Shaping a nanobody against ribosomal protein uL14A

The starting design is a nanobody of 112 residues, modelled against the eukaryotic large ribosomal subunit protein uL14A. Every structure and binding verdict here comes from computation, not experiment.

Target sequence: MSGNGAQGTKFRISLGLPVGAIMNCADNSGARNLYIIAVKGSGSRLNRLPAASLGDMVMATVKKGKPELRKKVMPAIVVRQAKSWRRRDGVFLYFEDNAGVIANPKGEMKGSAITGPVGKECADLWPRVASNSGVVV

Starting nanobody: EVQLVESGGGLVQAGGSLRLSCVASGIGASMDNSAWYRQPPGNERDWVATILEGDTYYADSVKGRFTVSRDNAKNTLYLQMNSLEPEDTATYYCWDIDRKIWGQGTLVTVSS

Folding the sequences together gives this model.
């Protein structure tokens, strides 16, 4: 019912992935990296970065990987972020890398498996990502 | 400190064309990795086009009508806008990806 794309509303997380950031591709689609080329909305304020955080869907391109994946604009979901963020209980967390997975606009992954952990904030929003995740932290 | 200044906006009839410019100035200025965004009145900024590591990328709504390019000798980013539609009406901003700075914007109004 609410499973078309993200489920529910996303809790605000520190923006760790500006446009131009490179993330690892954590899925088994054949992409090695994902370059963020666009994010939704920067607001009306001039000091806002076009940036994403854990659990956001971004527009990305593959620069290293299978030729059929390269030079295309594809949606991707951020599954790990290196910049620390605060959880509701006051704990700060971070991952050792930035990583994403290729998806369609509905949040269905192109790959079938995810390497490494997936942040809980992402897994809570994206059921298909959660089902392909081995470890959720 | 690098500054970005957009120009070339104005009023144009639907079906018309405009070319926007964004000039970067200051020590270390370049347009190597840069983008155009636009902000329709009362709405958030939307992505338009990007140059990243020599490749160009476009939002679906402008693909085939808009062309992004740059002149490195002049530290200038361009946006050639053809077949303009009233929905293209917005303030257009350039974005320096590496330095994470915005320009001041240039208004484009497309009348029917």
């Amino acid at each position: 019912m609410s499973g078309n794309g993200a489920q529910g509303t996303k809790f605000r997380i520190s923006l760790g992935l500006p446009v131009g950031a490179i993330m690892n591709c954590a899925d088994n689609s054949g992409a090695r990296n994902l370059y963020i080329i666009a994010v939704k909305g920067s607001g009306s304020r001039l000091n806002r970065l076009p940036a994403a955080s854990l659990g956001d869907m971004v527009m990305a391109t593959v620069k290293k990987g299978k030729p059929e994946l390269r030079k295309k604009v594809m949606p991707a979901i951020v599954v790990r972020q290196a910049k620390s963020w605060r959880r509701r209980d006051g704990v700060f967390l971070y991952f050792e890398d930035n990583a994403g997975v290729i998806a369609n606009p509905k949040g269905e992954m192109k790959g079938s498996a995810i390497t490494g952990p997936v942040g809980k904030e992402c897994a809570d929003l994206w059921p298909r990502v959660a089902s392909n995740s081995g470890v959720v932290v | 400190e690098v500054q970005l200044v957009e120009s070339g906006g104005g009023l144009v009839q639907a079906g018309g064309s405009l070319r926007l410019s964004c000039v970067a100035s200051g020590i270390g200025a370049s347009m190597d990795n840069s983008a155009w965004y636009r902000q329709p009145p009362g709405n958030e900024r939307d992505w338009v086009a990007t140059i990243l590591e020599g490749d160009t990328y476009y939002a679906d709504s402008v693909k085939g009508r808009f062309t992004v390019s740059r002149d490195n000798a002049k530290n200038t980013l361009y946006l050639q806008m053809n077949s303009l539609e009233p929905e293209d009406t917005a303030t257009y901003y350039c974005w320096d990806i590496d330095r994470k700075i915005w320009g001041q914007g240039t208004l484009v109004t497309v009348s029917s």

Numbering runs sequentially along each chain, without an antibody scheme. The nanobody's CDR2 lies against target Tyr35, Ile37, Thr61, Lys63 and Val73, while CDR3 meets target Pro18, Val19, Leu49 and Pro50. The framework joins in through Glu44, Trp47 and Trp102. Each step makes one or more swaps in the parent, the best design so far.

What does W95P do in CDR3, where the tryptophan rests on target Leu49 and Pro50? The variant ranks worse, and no reliable pose emerges. Proline probably covers too little of this hydrophobic patch and may distort the backbone.

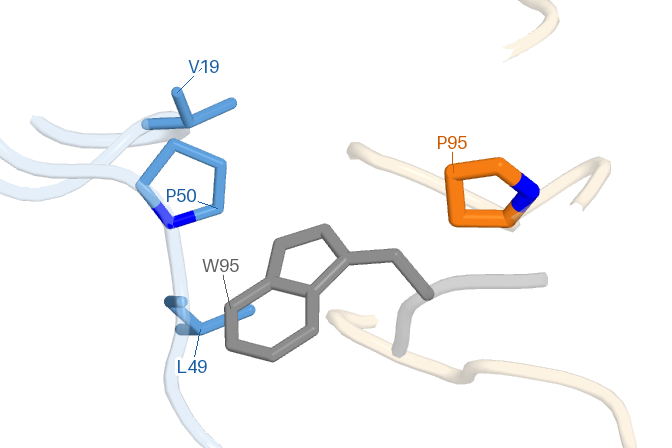
W95P near target Val19, Leu49 and Pro50, with the old side chain gray, the new one orange and target residues blue. Each close-up shows one of several predicted models, with close polar atoms joined by dashes; the description keeps to bonds found in a majority of the models.

How does S34A fare, given that this CDR1 serine makes no lasting target contact? Predicted binding is improved, and the variant becomes the parent. Alanine stays clear of the target too, so contacts do not explain the gain; an effect on the nanobody's own packing is possible.

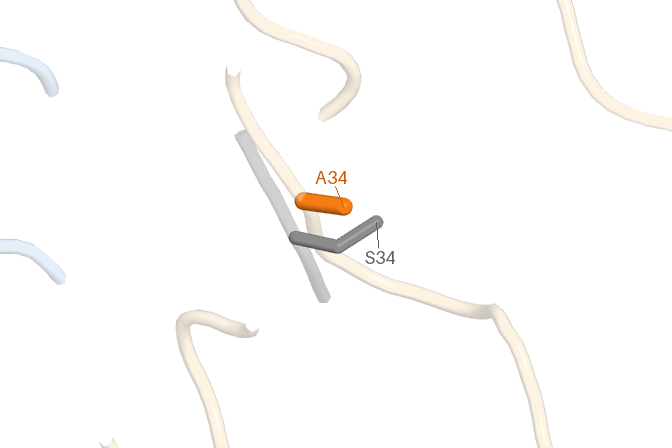
S34A, with no target residue near enough to draw.

What about T50L, at a CDR2 threonine that only grazes target Ile37 in this parent? It underperforms in silico. Leucine settles against Ile37, and binder Arg45 gains a backbone hydrogen bond with target Gly43. Despite these additions, the larger side chain may fit its surroundings poorly.

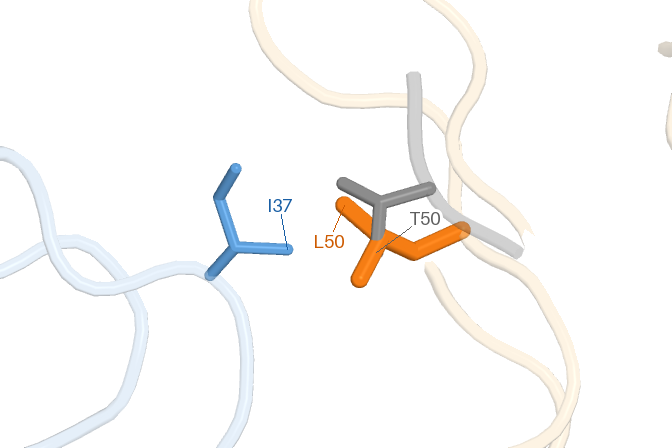
T50L beside target Ile37.

What follows D55Q, at the CDR2 aspartate that forms a salt bridge with target Lys63? Predicted binding is weaker. Glutamine finds no steady partner. Binder Trp47 reaches target Met59, but binder Tyr57 loses its hydrogen bond to Lys63 and binder Glu53 leaves target Tyr35. In this arrangement, the charge seems to steady the loop.

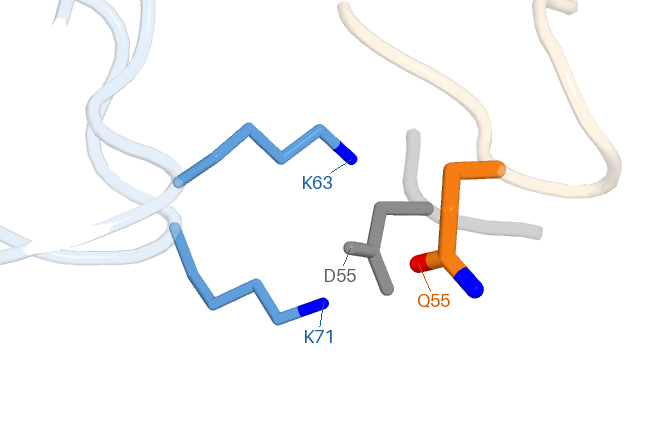
D55Q with target Lys63 and Lys71.

How does Y57H affect a CDR2 tyrosine that touches target Ile37, Thr61, Lys71 and Val73 and hydrogen-bonds to Lys63? The design ranks far worse, and its placement becomes uncertain. The smaller histidine probably cannot span the same surface.

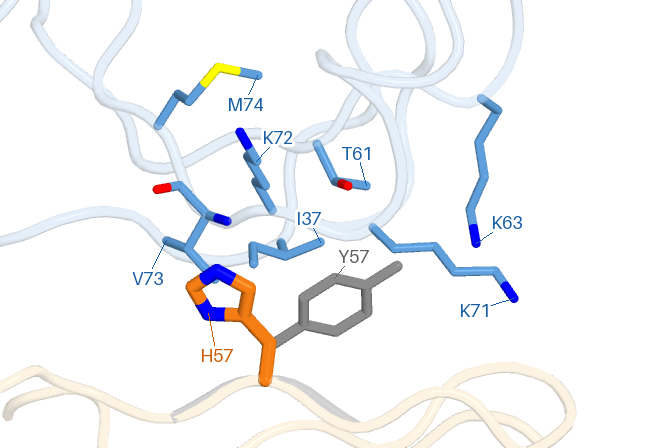
Y57H laid onto the parent's pose, among target Ile37, Thr61, Lys63, Lys71 and Val73.

What happens with W95F, at the tryptophan covering target Leu49 and Pro50? It outperforms the parent in silico and takes its place, carrying S34A along. Phenylalanine keeps both contacts, so a more compact aromatic ring may simply fit the patch better.

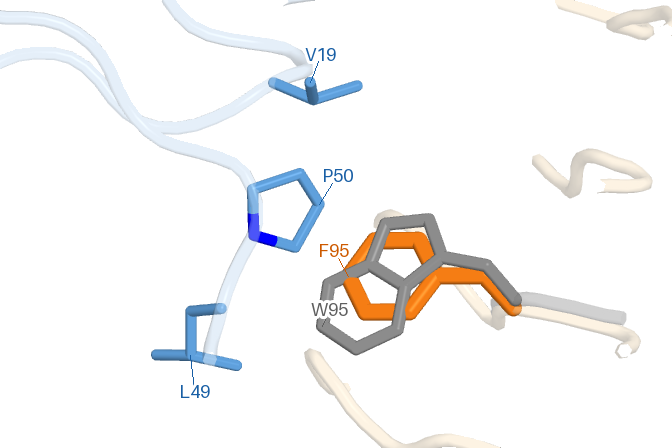
W95F near target Val19, Leu49 and Pro50.

What comes of combining E53I, F95L, I97F and K100W? In the parent, Glu53 touches target Tyr35, Phe95 touches Leu49 and Pro50, Ile97 touches Val19, and Lys100 touches Pro18 and Leu49. Predicted binding is sharply reduced, with no dependable pose. Lost charges or crowding in CDR3 could be responsible, but no single swap can be blamed.

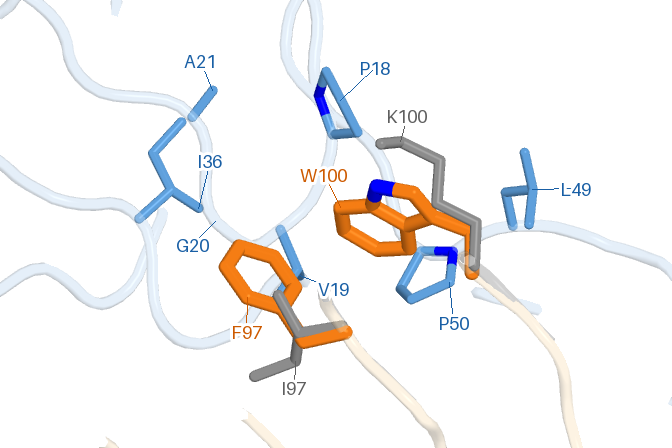
K100W and I97F laid onto the parent's pose, near target Pro18, Val19, Leu49 and Pro50.

And S30N, A34S, F95W and R99N together, where only Phe95 has steady target contacts, with Leu49 and Pro50? This variant ranks far worse. Tryptophan meets the same residues, and the other positions remain out of contact. Undoing both earlier gains probably contributes, though the asparagines may matter too.

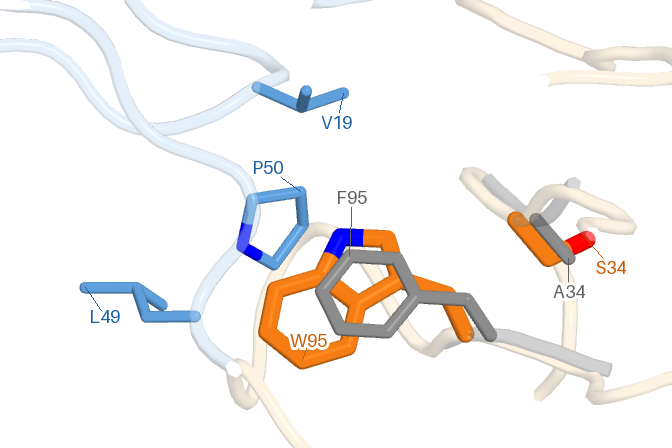
F95W and A34S, with target Val19, Leu49 and Pro50.

What does L52Y do to a CDR2 leucine that lies against target Tyr35 and hydrogen-bonds to Lys63 through the backbone? Predicted binding is reduced. Tyrosine instead meets target Ile37 and Thr61 and hydrogen-bonds to Lys63. Binder Trp47 trades target Ile37 and Val73 for Met59, and binder Glu53 also leaves Tyr35. Losing the hold on Tyr35 may outweigh the new contacts.

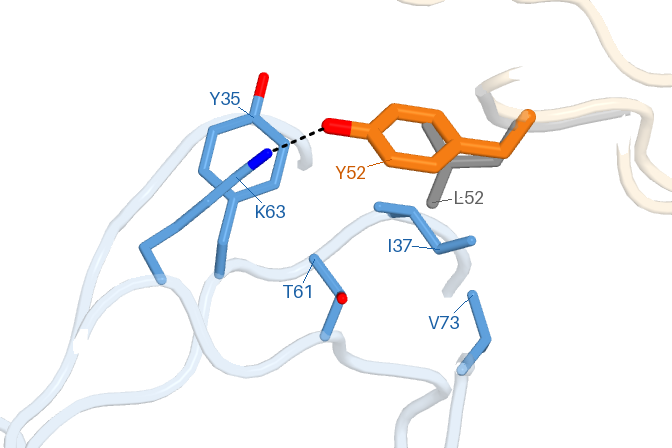
L52Y, with the old binder laid onto the new pose, near target Tyr35, Ile37, Thr61 and Lys63.

How does D55Q, at the salt bridge to target Lys63, fare now that the parent has Phe95? Predicted binding is much weaker. Glutamine again lacks a partner, and the same neighbouring contacts of binder Glu53 and Tyr57 disappear. Binder Lys100 also leaves target Pro18, suggesting that the disturbance spreads to CDR3.

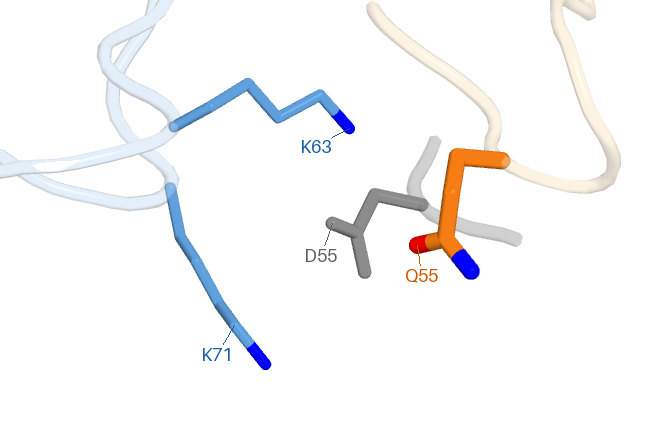
D55Q beside target Lys63 and Lys71.

What about Y57H in this parent, where the tyrosine still spans target Ile37, Thr61, Lys63, Lys71 and Val73? It underperforms badly in silico. Histidine keeps only Val73, and binder Glu53 leaves target Tyr35 to take over the Lys63 salt bridge from binder Asp55. Binder Trp47 trades target Val73 for Met59 and binder Phe95 gains Val19, which apparently does not repay the lost coverage.

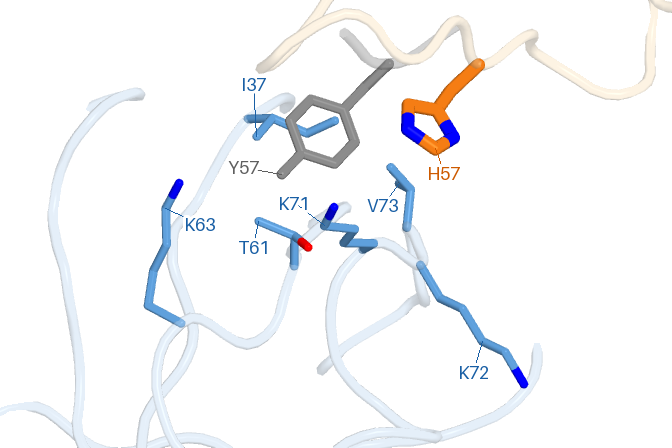
Y57H among target Ile37, Thr61, Lys63, Lys71 and Val73.

What does T50L bring alongside Phe95, with the threonine still just brushing target Ile37? The variant ranks far worse. Leucine again presses against Ile37, and nothing else visibly changes. The contacts leave the drop unexplained, though crowding would fit both attempts.

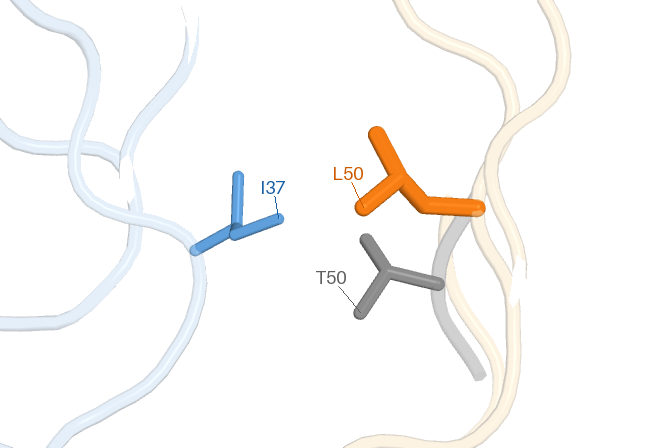
T50L next to target Ile37.

How does Y57I compare with the tyrosine, which contacts target Ile37, Thr61, Lys63, Lys71 and Val73? Predicted binding is greatly reduced. Isoleucine holds only Ile37 and Val73, and binder Glu53 again abandons target Tyr35 and replaces Asp55 at Lys63. With the rest of CDR2 unaltered, hydrophobicity alone seems no substitute for tyrosine's reach and hydroxyl.

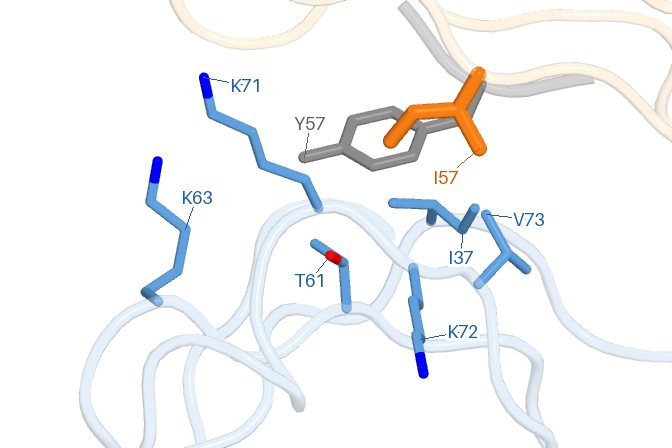
Y57I among target Ile37, Thr61, Lys63, Lys71 and Val73.

What results from S30N, L52F, D55E and F95W? Ser30 has no steady target contact, Leu52 meets target Tyr35 and Lys63, Asp55 pairs with Lys63, and Phe95 covers Leu49 and Pro50. The combination ranks far worse and cannot be placed reliably. Restoring tryptophan probably costs something, and the larger CDR2 residues might crowd Tyr57, but these effects cannot be separated.

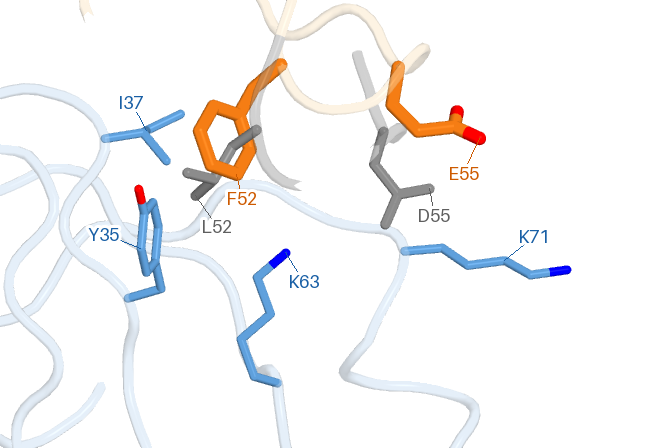
L52F and D55E near target Tyr35, Ile37, Lys63 and Lys71.

What does K100M change, where the CDR3 lysine lies along target Pro18 and Leu49? Predicted binding is far weaker. Methionine keeps both contacts, yet binder Glu53 loses target Tyr35 and binder Tyr57 loses target Lys71. The local contacts offer no explanation; lysine's charge may matter indirectly.

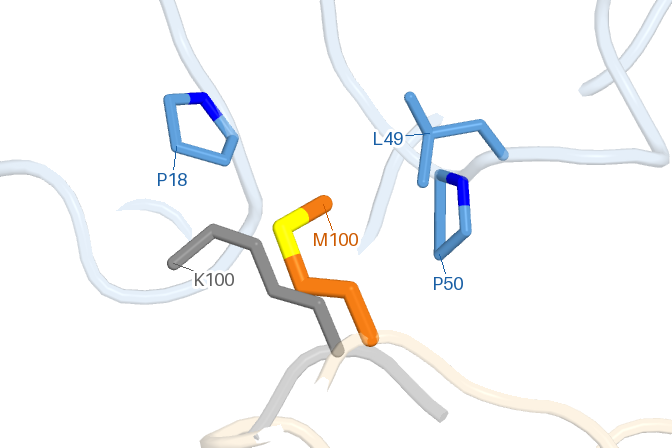
K100M near target Pro18, Leu49 and Pro50.

What happens when L52F, D55Q, Y57N and I97V arrive together? Leu52 meets target Tyr35 and Lys63, Asp55 pairs with Lys63, Tyr57 spans Ile37, Thr61, Lys63, Lys71 and Val73, and Ile97 touches Val19. Predicted binding is stronger, and this becomes the parent.

The pose shifts. Phe52 covers target Tyr35, Ile37 and Val73, while Gln55 lies against Lys72 and Val73 and hydrogen-bonds to the backbone of Lys71 and Val73. Asn57 meets target Met59 and Val73, and Val97 meets Ile37. Binder Tyr37 gains a hydrogen bond to the backbone of target Val39, binder Trp47 moves from Ile37 and Val73 to Lys40 and Met59, and binder Glu53 leaves Tyr35. Phe52 plausibly takes over some of Tyr57's role, and the shift may give glutamine partners it lacks as a lone swap. No swap can be credited individually.

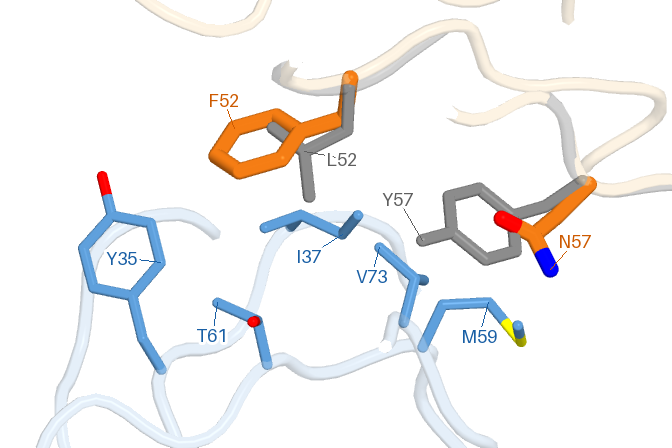
Y57N and L52F, with the old binder laid onto the new pose, near target Tyr35, Ile37, Met59, Thr61 and Val73.

Which design is best overall? The one carrying S34A, L52F, D55Q, Y57N, W95F and I97V ranks far better than the start, and its interface is predicted with confidence.

Final nanobody: EVQLVESGGGLVQAGGSLRLSCVASGIGASMDNAAWYRQPPGNERDWVATIFEGQTNYADSVKGRFTVSRDNAKNTLYLQMNSLEPEDTATYYCFDVDRKIWGQGTLVTVSS

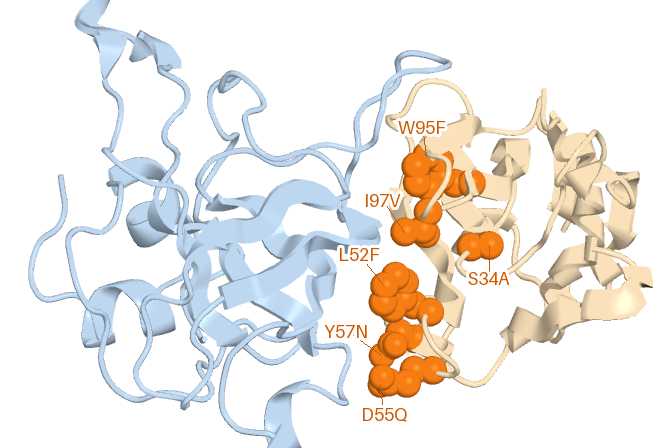
The whole final complex, with the target pale blue, the binder pale orange and side chains that differ from the start as orange spheres.

So what does this target want from a binder? The predictions favor aromatic cover on two patches: phenylalanine at binder position 95 on target Leu49 and Pro50, and a CDR2 ring over target Ile37 and Val73, supplied by Tyr57 or, in the shifted pose, Phe52. Target Lys63 has an acidic partner in both arrangements, first binder Asp55 and finally Glu53. The shifted pose also uses polar Gln55 against the target's backbone, with the smaller Asn57 and Val97. Binder Tyr37, Trp47, Tyr93 and Trp102 add aromatic framework contacts, and binder Glu44 pairs with target Arg12.

The predictions also favor alanine at binder position 34, threonine at 50 and lysine at 100. They disfavor proline at 95, leucine at 50, methionine at 100, and the lone swaps tried at 52, 55 and 57, positions that seem best changed as a group.